# A minibinder on the strand edge of a Chloroflexota acyl-CoA thioesterase

The starting design was an 85-residue minibinder that laid one strand alongside a strand of its target, an acyl-CoA thioesterase from Chloroflexota.

Target sequence: MDIHTYPFSIPVEVVFRDVDAFTHVNNAVYFTYFETARIKFITHALGVERANEIPLILAEAACTYKTPAYMGELLLVGMRVSHVGTKSFHMEYEVTSRTDGRMIALGRTVQVMFDYDTGQTIPIPDDLRATLHKYR

Starting binder: SEIGPNEFEVSITVIVNRYRYPSQAAYVEAAQDEILRQLAREHPRLAARVPEIADRIEVRVAIPLGGNGDAEVRMRFPFPKEERQ

Computed backbone of the complex, before any changes:
Amino acid sequence: MDIHTYPFSIPVEVVFRDVDAFTHVNNAVYFTYFETARIKFITHALGVERANEIPLILAEAACTYKTPAYMGELLLVGMRVSHVGTKSFHMEYEVTSRTDGRMIALGRTVQVMFDYDTGQTIPIPDDLRATLHKYR
Amino acid sequence: SEIGPNEFEVSITVIVNRYRYPSQAAYVEAAQDEILRQLAREHPRLAARVPEIADRIEVRVAIPLGGNGDAEVRMRFPFPKEERQ
């Protein structure tokens, strides 16, 4: 199963504000689930204080929808690092149901190290780079 | 465009200013709504077929670095080709 190839994962519970009038997760909310997984990964790998110092900008995000998720459903968001550049890195995500194993969504993101004070891209710091390579 | 022997793709892009929204989910939802309205206006027959391909639609967001808050949101709709008679 594809989830076995994702070395980092988090559980997510679908909550009321995630669903639309048709009682399934609003498709745009999966981008929030990807963001949550990314933040938890960096926090897990580097600790809360260091994770808060990492200046990232999201340059690209994509989601392919497979099947709906519903309020109260327990999801697993798997994540891996698919590419490590000098100033940017790519992640891939798989959202599955913890209840029945359904493939719910696939995602990918491009993150760029970015200094908000100067408006310029900066290299990936060594501690983050080492962690990213471990989760390829 | 053709993306396989039995499929073709319609791709629609809109620009939204992400600073006008409280979250990424919010501006993506707004962008998706506008794209679907545009599809219905320009290709009403294909818009009616969207439920057939719901499990294969891709939404892509691109954000120019150092920009003014604009985000480019694109939906890709991979439709099956119709048989020719």

All structures and effects here came from computation, and none was measured by experiment.

Binder I57, V59, V61 and I63 made backbone hydrogen bonds with target Y65, C63, A61 and A59, respectively. Between them, binder E58 and R60 formed salt bridges with target R108 and E60. The binder's first helix leaned against target N26, A28 and F31, and a loop flanked each end of the paired strand.

## The paired strand and its flanking loops

The first variant was D55Y+L65K. Binder D55 had rested against target K66, while L65, beyond the other end of the strand, lay on target I57 and V112. The pair was predicted to be very harmful, and no reliable complex emerged. Putting a charge on a hydrophobic patch may have been costly, as may removing an acid from beside a lysine.

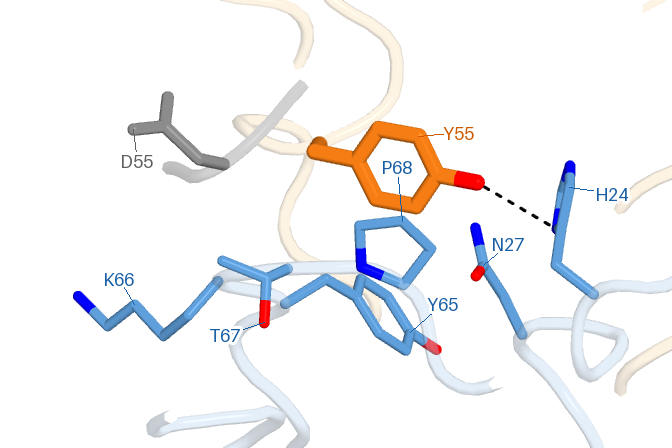
D55Y near target Y65, K66, T67 and P68, with the old side chain gray, the new one orange and target residues blue. In every panel, a dashed line is a polar contact in that particular model; a bond that most other predictions lack is treated as absent in the text.

A54L+E58K changed a loop alanine that only grazed target Y65 and the glutamate that paired with target R108. This was predicted to be harmful. L54 reached Y65 no better, K58 lay against target T64 without the salt bridge, and binder I57 lost its backbone bond to Y65. A positive charge was probably a poor neighbor for the arginine.

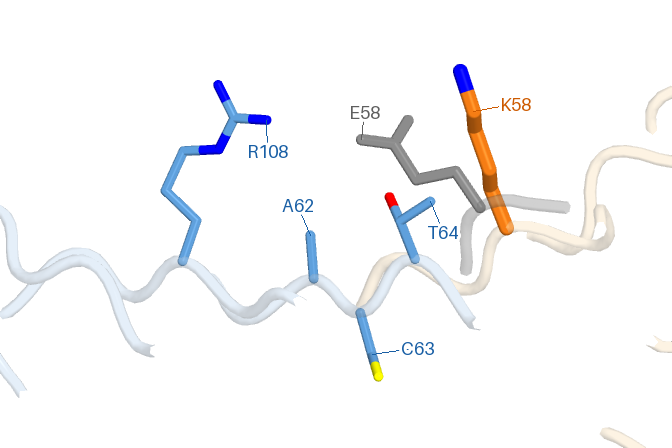
E58K beside target A62, T64 and R108.

D55E+E58Q lengthened the acid touching target K66 and neutralized the one facing target R108. The prediction was again a harmful effect, with the binder's placement uncertain. Glutamine can still hydrogen bond but cannot form a salt bridge, which could explain the loss, though D55E may have contributed.

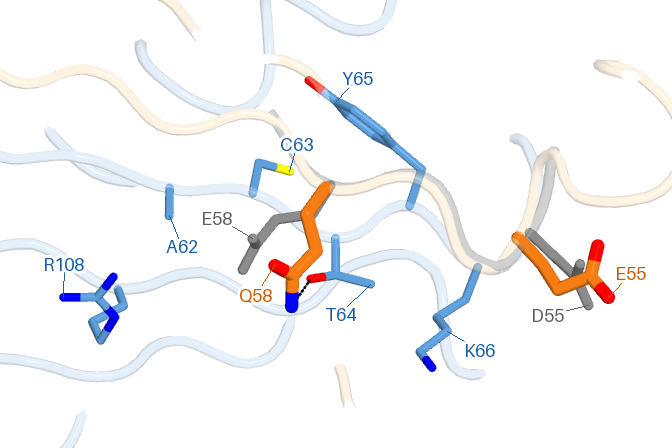
D55E and E58Q with target T64, Y65, K66 and R108.

E58M+L65S replaced the partner of target R108 with a nonpolar residue and the leucine on target I57 and V112 with a small polar one. The combination was predicted to be severely harmful. There was no dependable structure to inspect, but it plausibly gave up both a charge pair and hydrophobic burial.

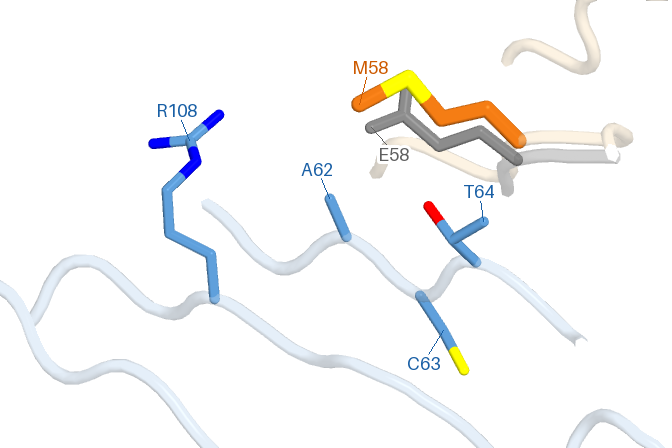
E58M near target A62, T64 and R108.

## The helix and the strand toward position 65

In A25L+I63L, the helix alanine had touched target A28, and the strand isoleucine had met target A59 through both packing and a backbone bond. The variant came out as harmful in the prediction. L25 extended to target V29 as well as A28. L63 kept the backbone bond but shifted its packing to target L58, and binder L65 lost touch with target V112. The wider helix contact may not have made up for disturbing the strand's end.

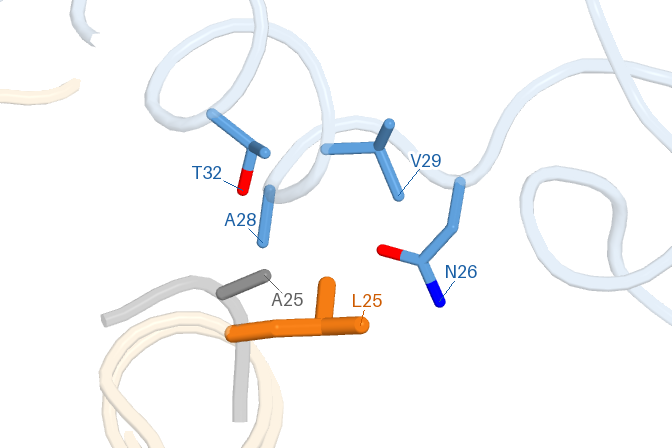
A25L facing target N26, A28, V29 and T32.

A62H+L65P enlarged a strand alanine that brushed target A59 and E60, and put proline in place of the leucine covering target I57 and V112. A strongly harmful effect was predicted, without a trustworthy binding mode. Proline constrains the backbone and offers less reach than leucine, although a crowded histidine was another possible cause.

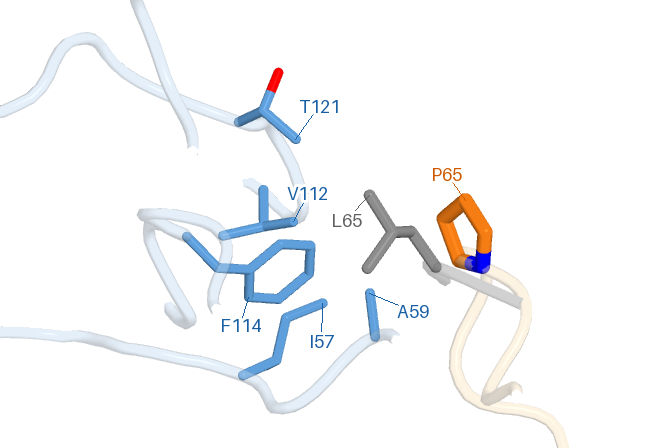
L65P near target I57, V112 and F114.

V28I+R60K made two conservative changes. Binder V28 had sat on target A28 and F31, while R60 lay over target E60 and A62, paired with the glutamate but close to the like charge of target R108. This was predicted to be helpful and became the running best. Both new residues kept the old partners, so the contacts did not explain the gain. Isoleucine may have filled the space more snugly, or lysine may have fitted more easily beside R108.

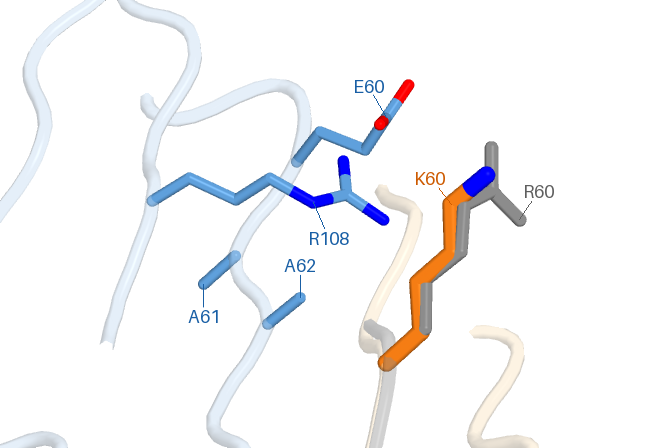
R60K with target E60, A62 and R108.

V61N+L65F altered a valine that touched target F31 and bonded to the backbone of target A61, plus the leucine that now contacted only target I57. The pair was predicted to be highly harmful, and the complex could not be modelled with confidence. Asparagine is polar and less suited to strands than valine, and phenylalanine may have been the wrong shape for its patch.

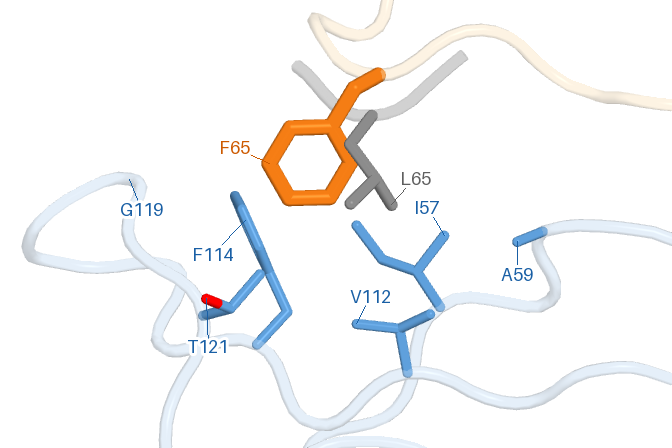
L65F among target I57, V112, F114 and T121.

## Around target F31 and Y65

I57L+V59L changed two residues whose backbones bonded to target Y65 and C63, respectively; V59 also nestled against target F31 and Y65. The predicted effect was helpful, and both leucines joined V28I+R60K in the running best. Their own contacts were retained, while binder Q32 gained a hydrogen bond to target N27 and binder V61 drew away from F31. Leucine's longer reach at 59 may have suited the two aromatic rings, but the mutations were not tested separately.

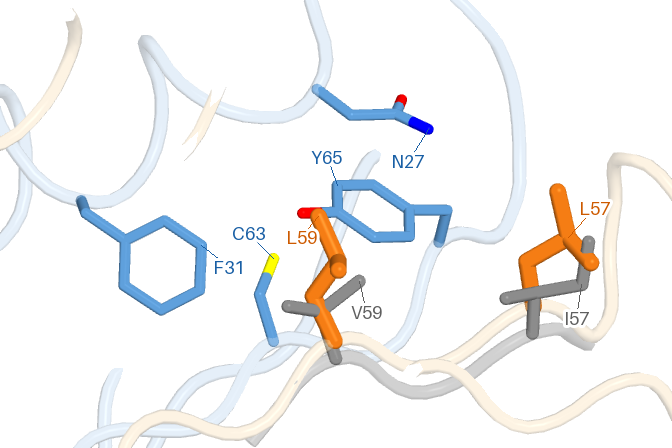
I57L and V59L beside target N27, F31, C63 and Y65.

A54L+L59Q enlarged the alanine skimming target Y65 and made the residue against target F31 and Y65 polar. It was predicted to be harmful. L54 still hardly reached the target, whereas Q59 kept the leucine's contacts and added a hydrogen bond to Y65. Binder Q24 bonded to the F31 backbone, Q32 switched from target N27 to N26, and V61 returned to F31. The new bonds probably did not repay the cost of burying an amide between aromatic rings.

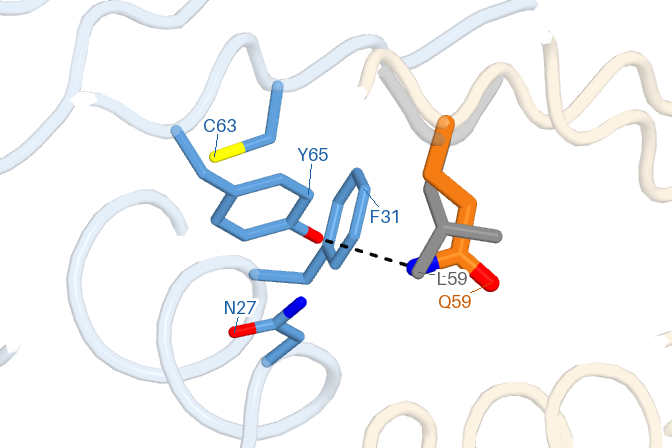
L59Q with target N27, F31 and Y65.

A25L+M75Q combined a larger helix residue, where alanine had met target A28 in the starting design, with a change to a third-strand methionine that lightly touched target N27. The prediction was very harmful, leaving no credible docked structure. Leucine may have crowded the helix contact, or glutamine may have weakened the binder's own packing.

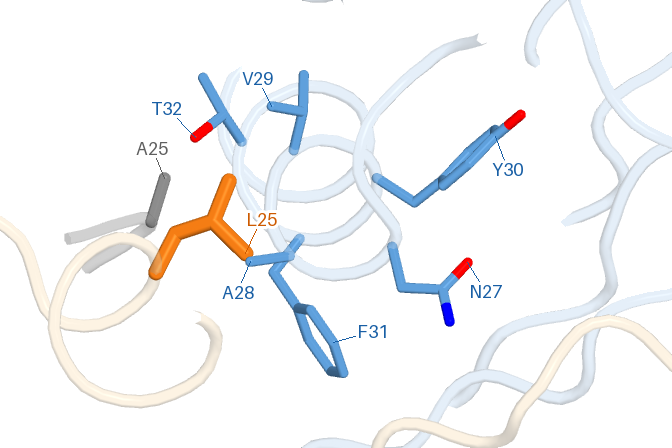
A25L, overlaid on the earlier design's pose, near target A28, V29 and T32.

A54F+V61I enlarged both the alanine at the edge of target Y65 and the valine bonded to the backbone of target A61. This variant was predicted to be harmless, performing about like the running best, and was not kept. F54 spread across target Y65, K66, T67 and P68, I61 reached target F31, and binder Q24 bonded to the F31 backbone. The contacts did not show why this extra coverage brought no gain.

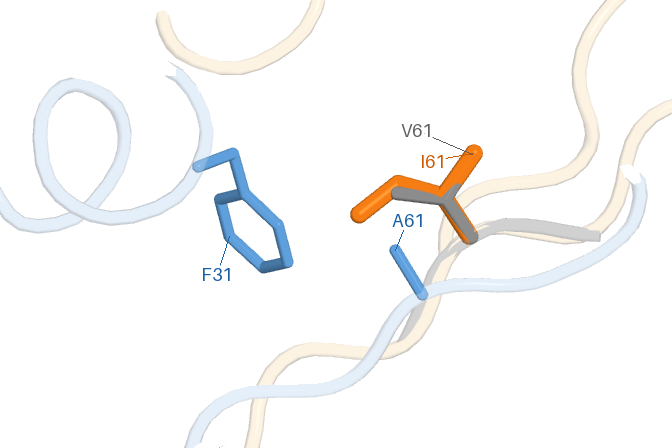
V61I beside target F31 and A61.

I28A+D55E shortened the helix residue lying on target A28 and F31 and lengthened the acid against target K66. Together they were predicted to be very harmful. The new alanine touched F31 but no longer target A28, while E55 stayed on K66. Lost hydrophobic filling under the helix seemed the likelier cause, though D55E had also appeared in an earlier harmful pair.

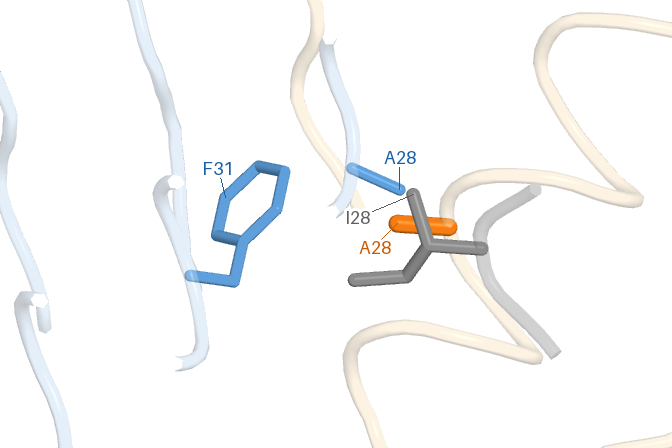
I28A facing target A28 and F31.

## The loops and the middle of the strand

L65I+M75R changed the branching of the leucine on target I57 and V112 and put a charge in place of the methionine just reaching target N27. The predicted result was severely harmful, with no convincing placement of the binder. Position 65 may have needed leucine's particular shape, but arginine could equally have disrupted the binder near position 75.

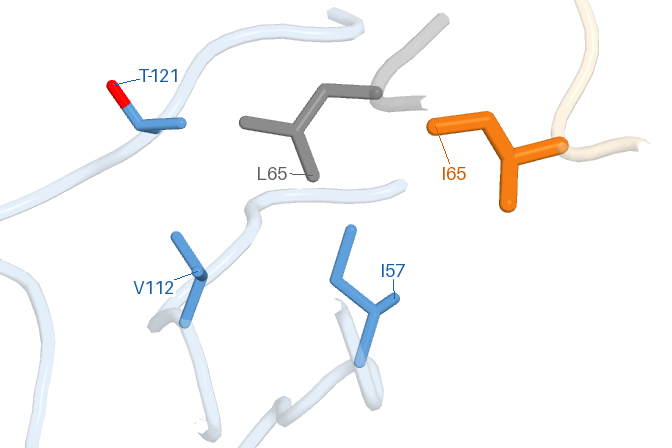
L65I, overlaid on the earlier design's pose, with target I57, V112 and T121.

A54F+E83W placed aromatics at the alanine grazing target Y65 and at a C-terminal loop glutamate with no persistent target contact. This was predicted to be helpful, and both mutations were carried into the running best. F54 covered target Y65 through P68, binder E58 gained packing against target T64, and W83 made no lasting contact. The ring's broad coverage was an appealing explanation, since leucine had hardly reached this surface. However, A54F had brought no net gain alongside V61I, so either that mutation had masked its benefit or E83W helped indirectly.

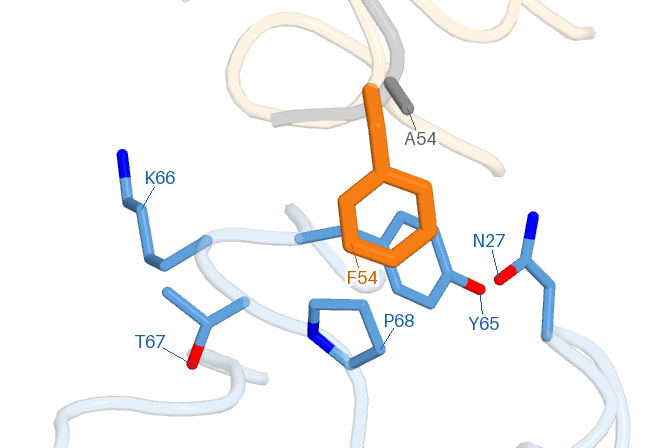
A54F alongside target Y65, K66, T67 and P68.

E29A+L57F removed a helix glutamate that touched and hydrogen bonded to target N26, and enlarged the leucine bonded to the backbone of target Y65. The pair proved harmful in the prediction. A29 only brushed target N26 and A28, and F57 leaned on Y65 without the backbone bond. The new ring contact probably could not replace the lost hydrogen bonding.

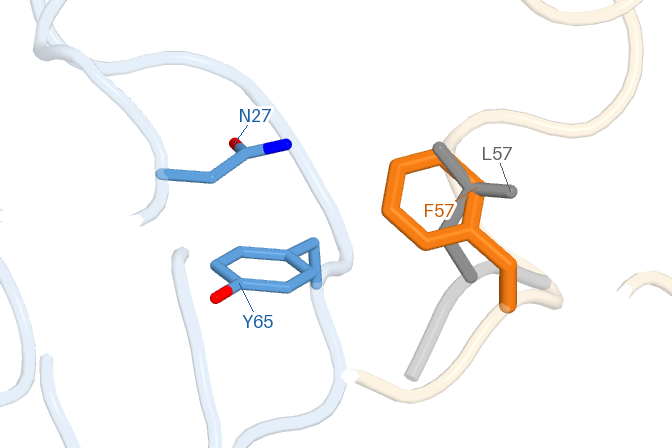
L57F near target N27 and Y65.

I28V+K60I restored valine against target A28 and F31 and replaced the lysine that lay over target A62 and paired with target E60. A strongly harmful effect was predicted, and the binding mode became uncertain. Since the starting design had docked with valine at 28, suspicion fell mainly on K60I, which removed the glutamate's charge partner.

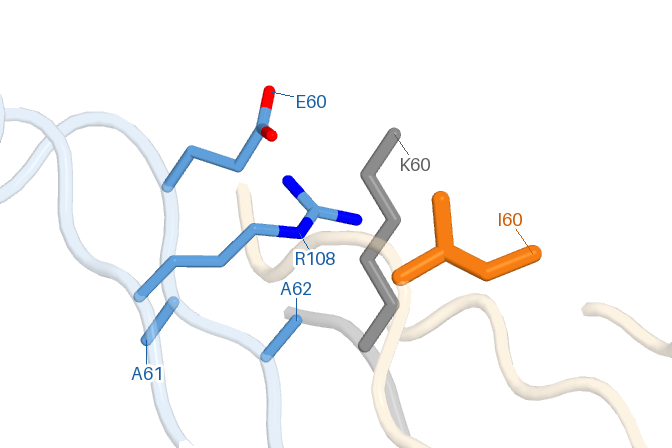
K60I, overlaid on the earlier design's pose, with target E60, A62 and R108.

L57I+L59V reverted the leucines bonded to target Y65 and C63, the second of which also sat against target F31 and Y65. The reversal was predicted to be very harmful. Both positions kept their partners and binder A25 regained target A28, but Q32 lost its bond to target N27 and E58 its packing on target T64. This supported the idea that the leucine pair helped seat the surrounding interface.

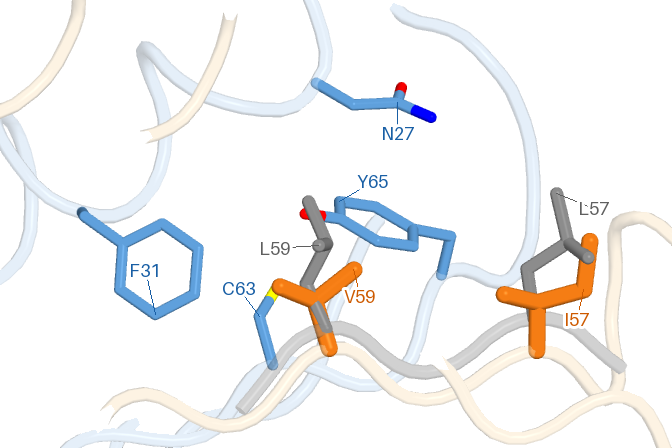
L57I and L59V beside target N27, F31, C63 and Y65.

S1D+E58Q changed the N-terminal serine, which had no stable target contact, and the glutamate that touched target T64 and paired with target R108. It was predicted to be harmful and was not kept. D1 grazed T64 and Q58 still lay against it, but the R108 salt bridge disappeared, as did the one between binder K60 and target E60. The neighboring charge pairs may have supported each other.

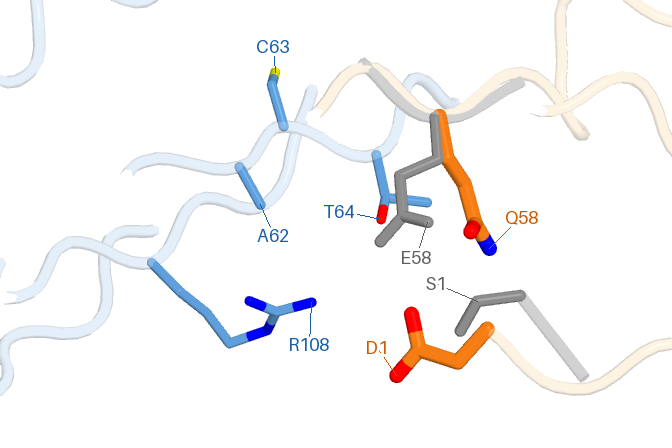
S1D and E58Q near target A62, T64 and R108.

## The interface as a whole

The best design carried V28I+A54F+I57L+V59L+R60K+E83W. It was predicted to be a large improvement on the start, with a confidently modelled interface.

Final binder: SEIGPNEFEVSITVIVNRYRYPSQAAYIEAAQDEILRQLAREHPRLAARVPEIFDRLELKVAIPLGGNGDAEVRMRFPFPKEWRQ

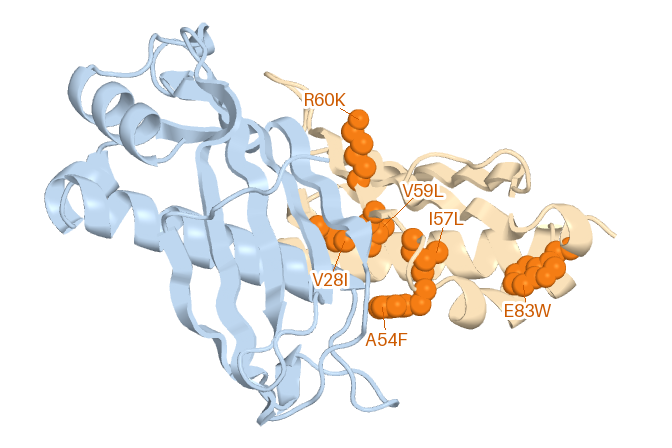
The final complex, with the target pale blue, the binder pale orange and side chains that differ from the start as orange spheres.

Every variant changed two positions, so single-residue preferences remained inferences. The predictions favored a binder strand that kept its backbone pairing at 57, 59, 61 and 63, with an acid at 58 for target R108 and a base at 60 for target E60. Around target F31 and Y65, they favored well-fitting hydrophobic residues: isoleucine at 28, leucines at 57 and 59, valine or isoleucine at 61 and, less certainly, phenylalanine at 54. They also favored retaining binder E29 against target N26, D55 against target K66 and L65 on target I57; every variant that replaced that leucine fared much worse.

The changes to avoid, by the same predictions, were removing either salt bridge, making 59 or 61 polar, shrinking 28 to alanine, and placing leucine at 25 or phenylalanine at 57. Extra contacts were not enough when they came at the expense of strand pairing or well-matched chemistry.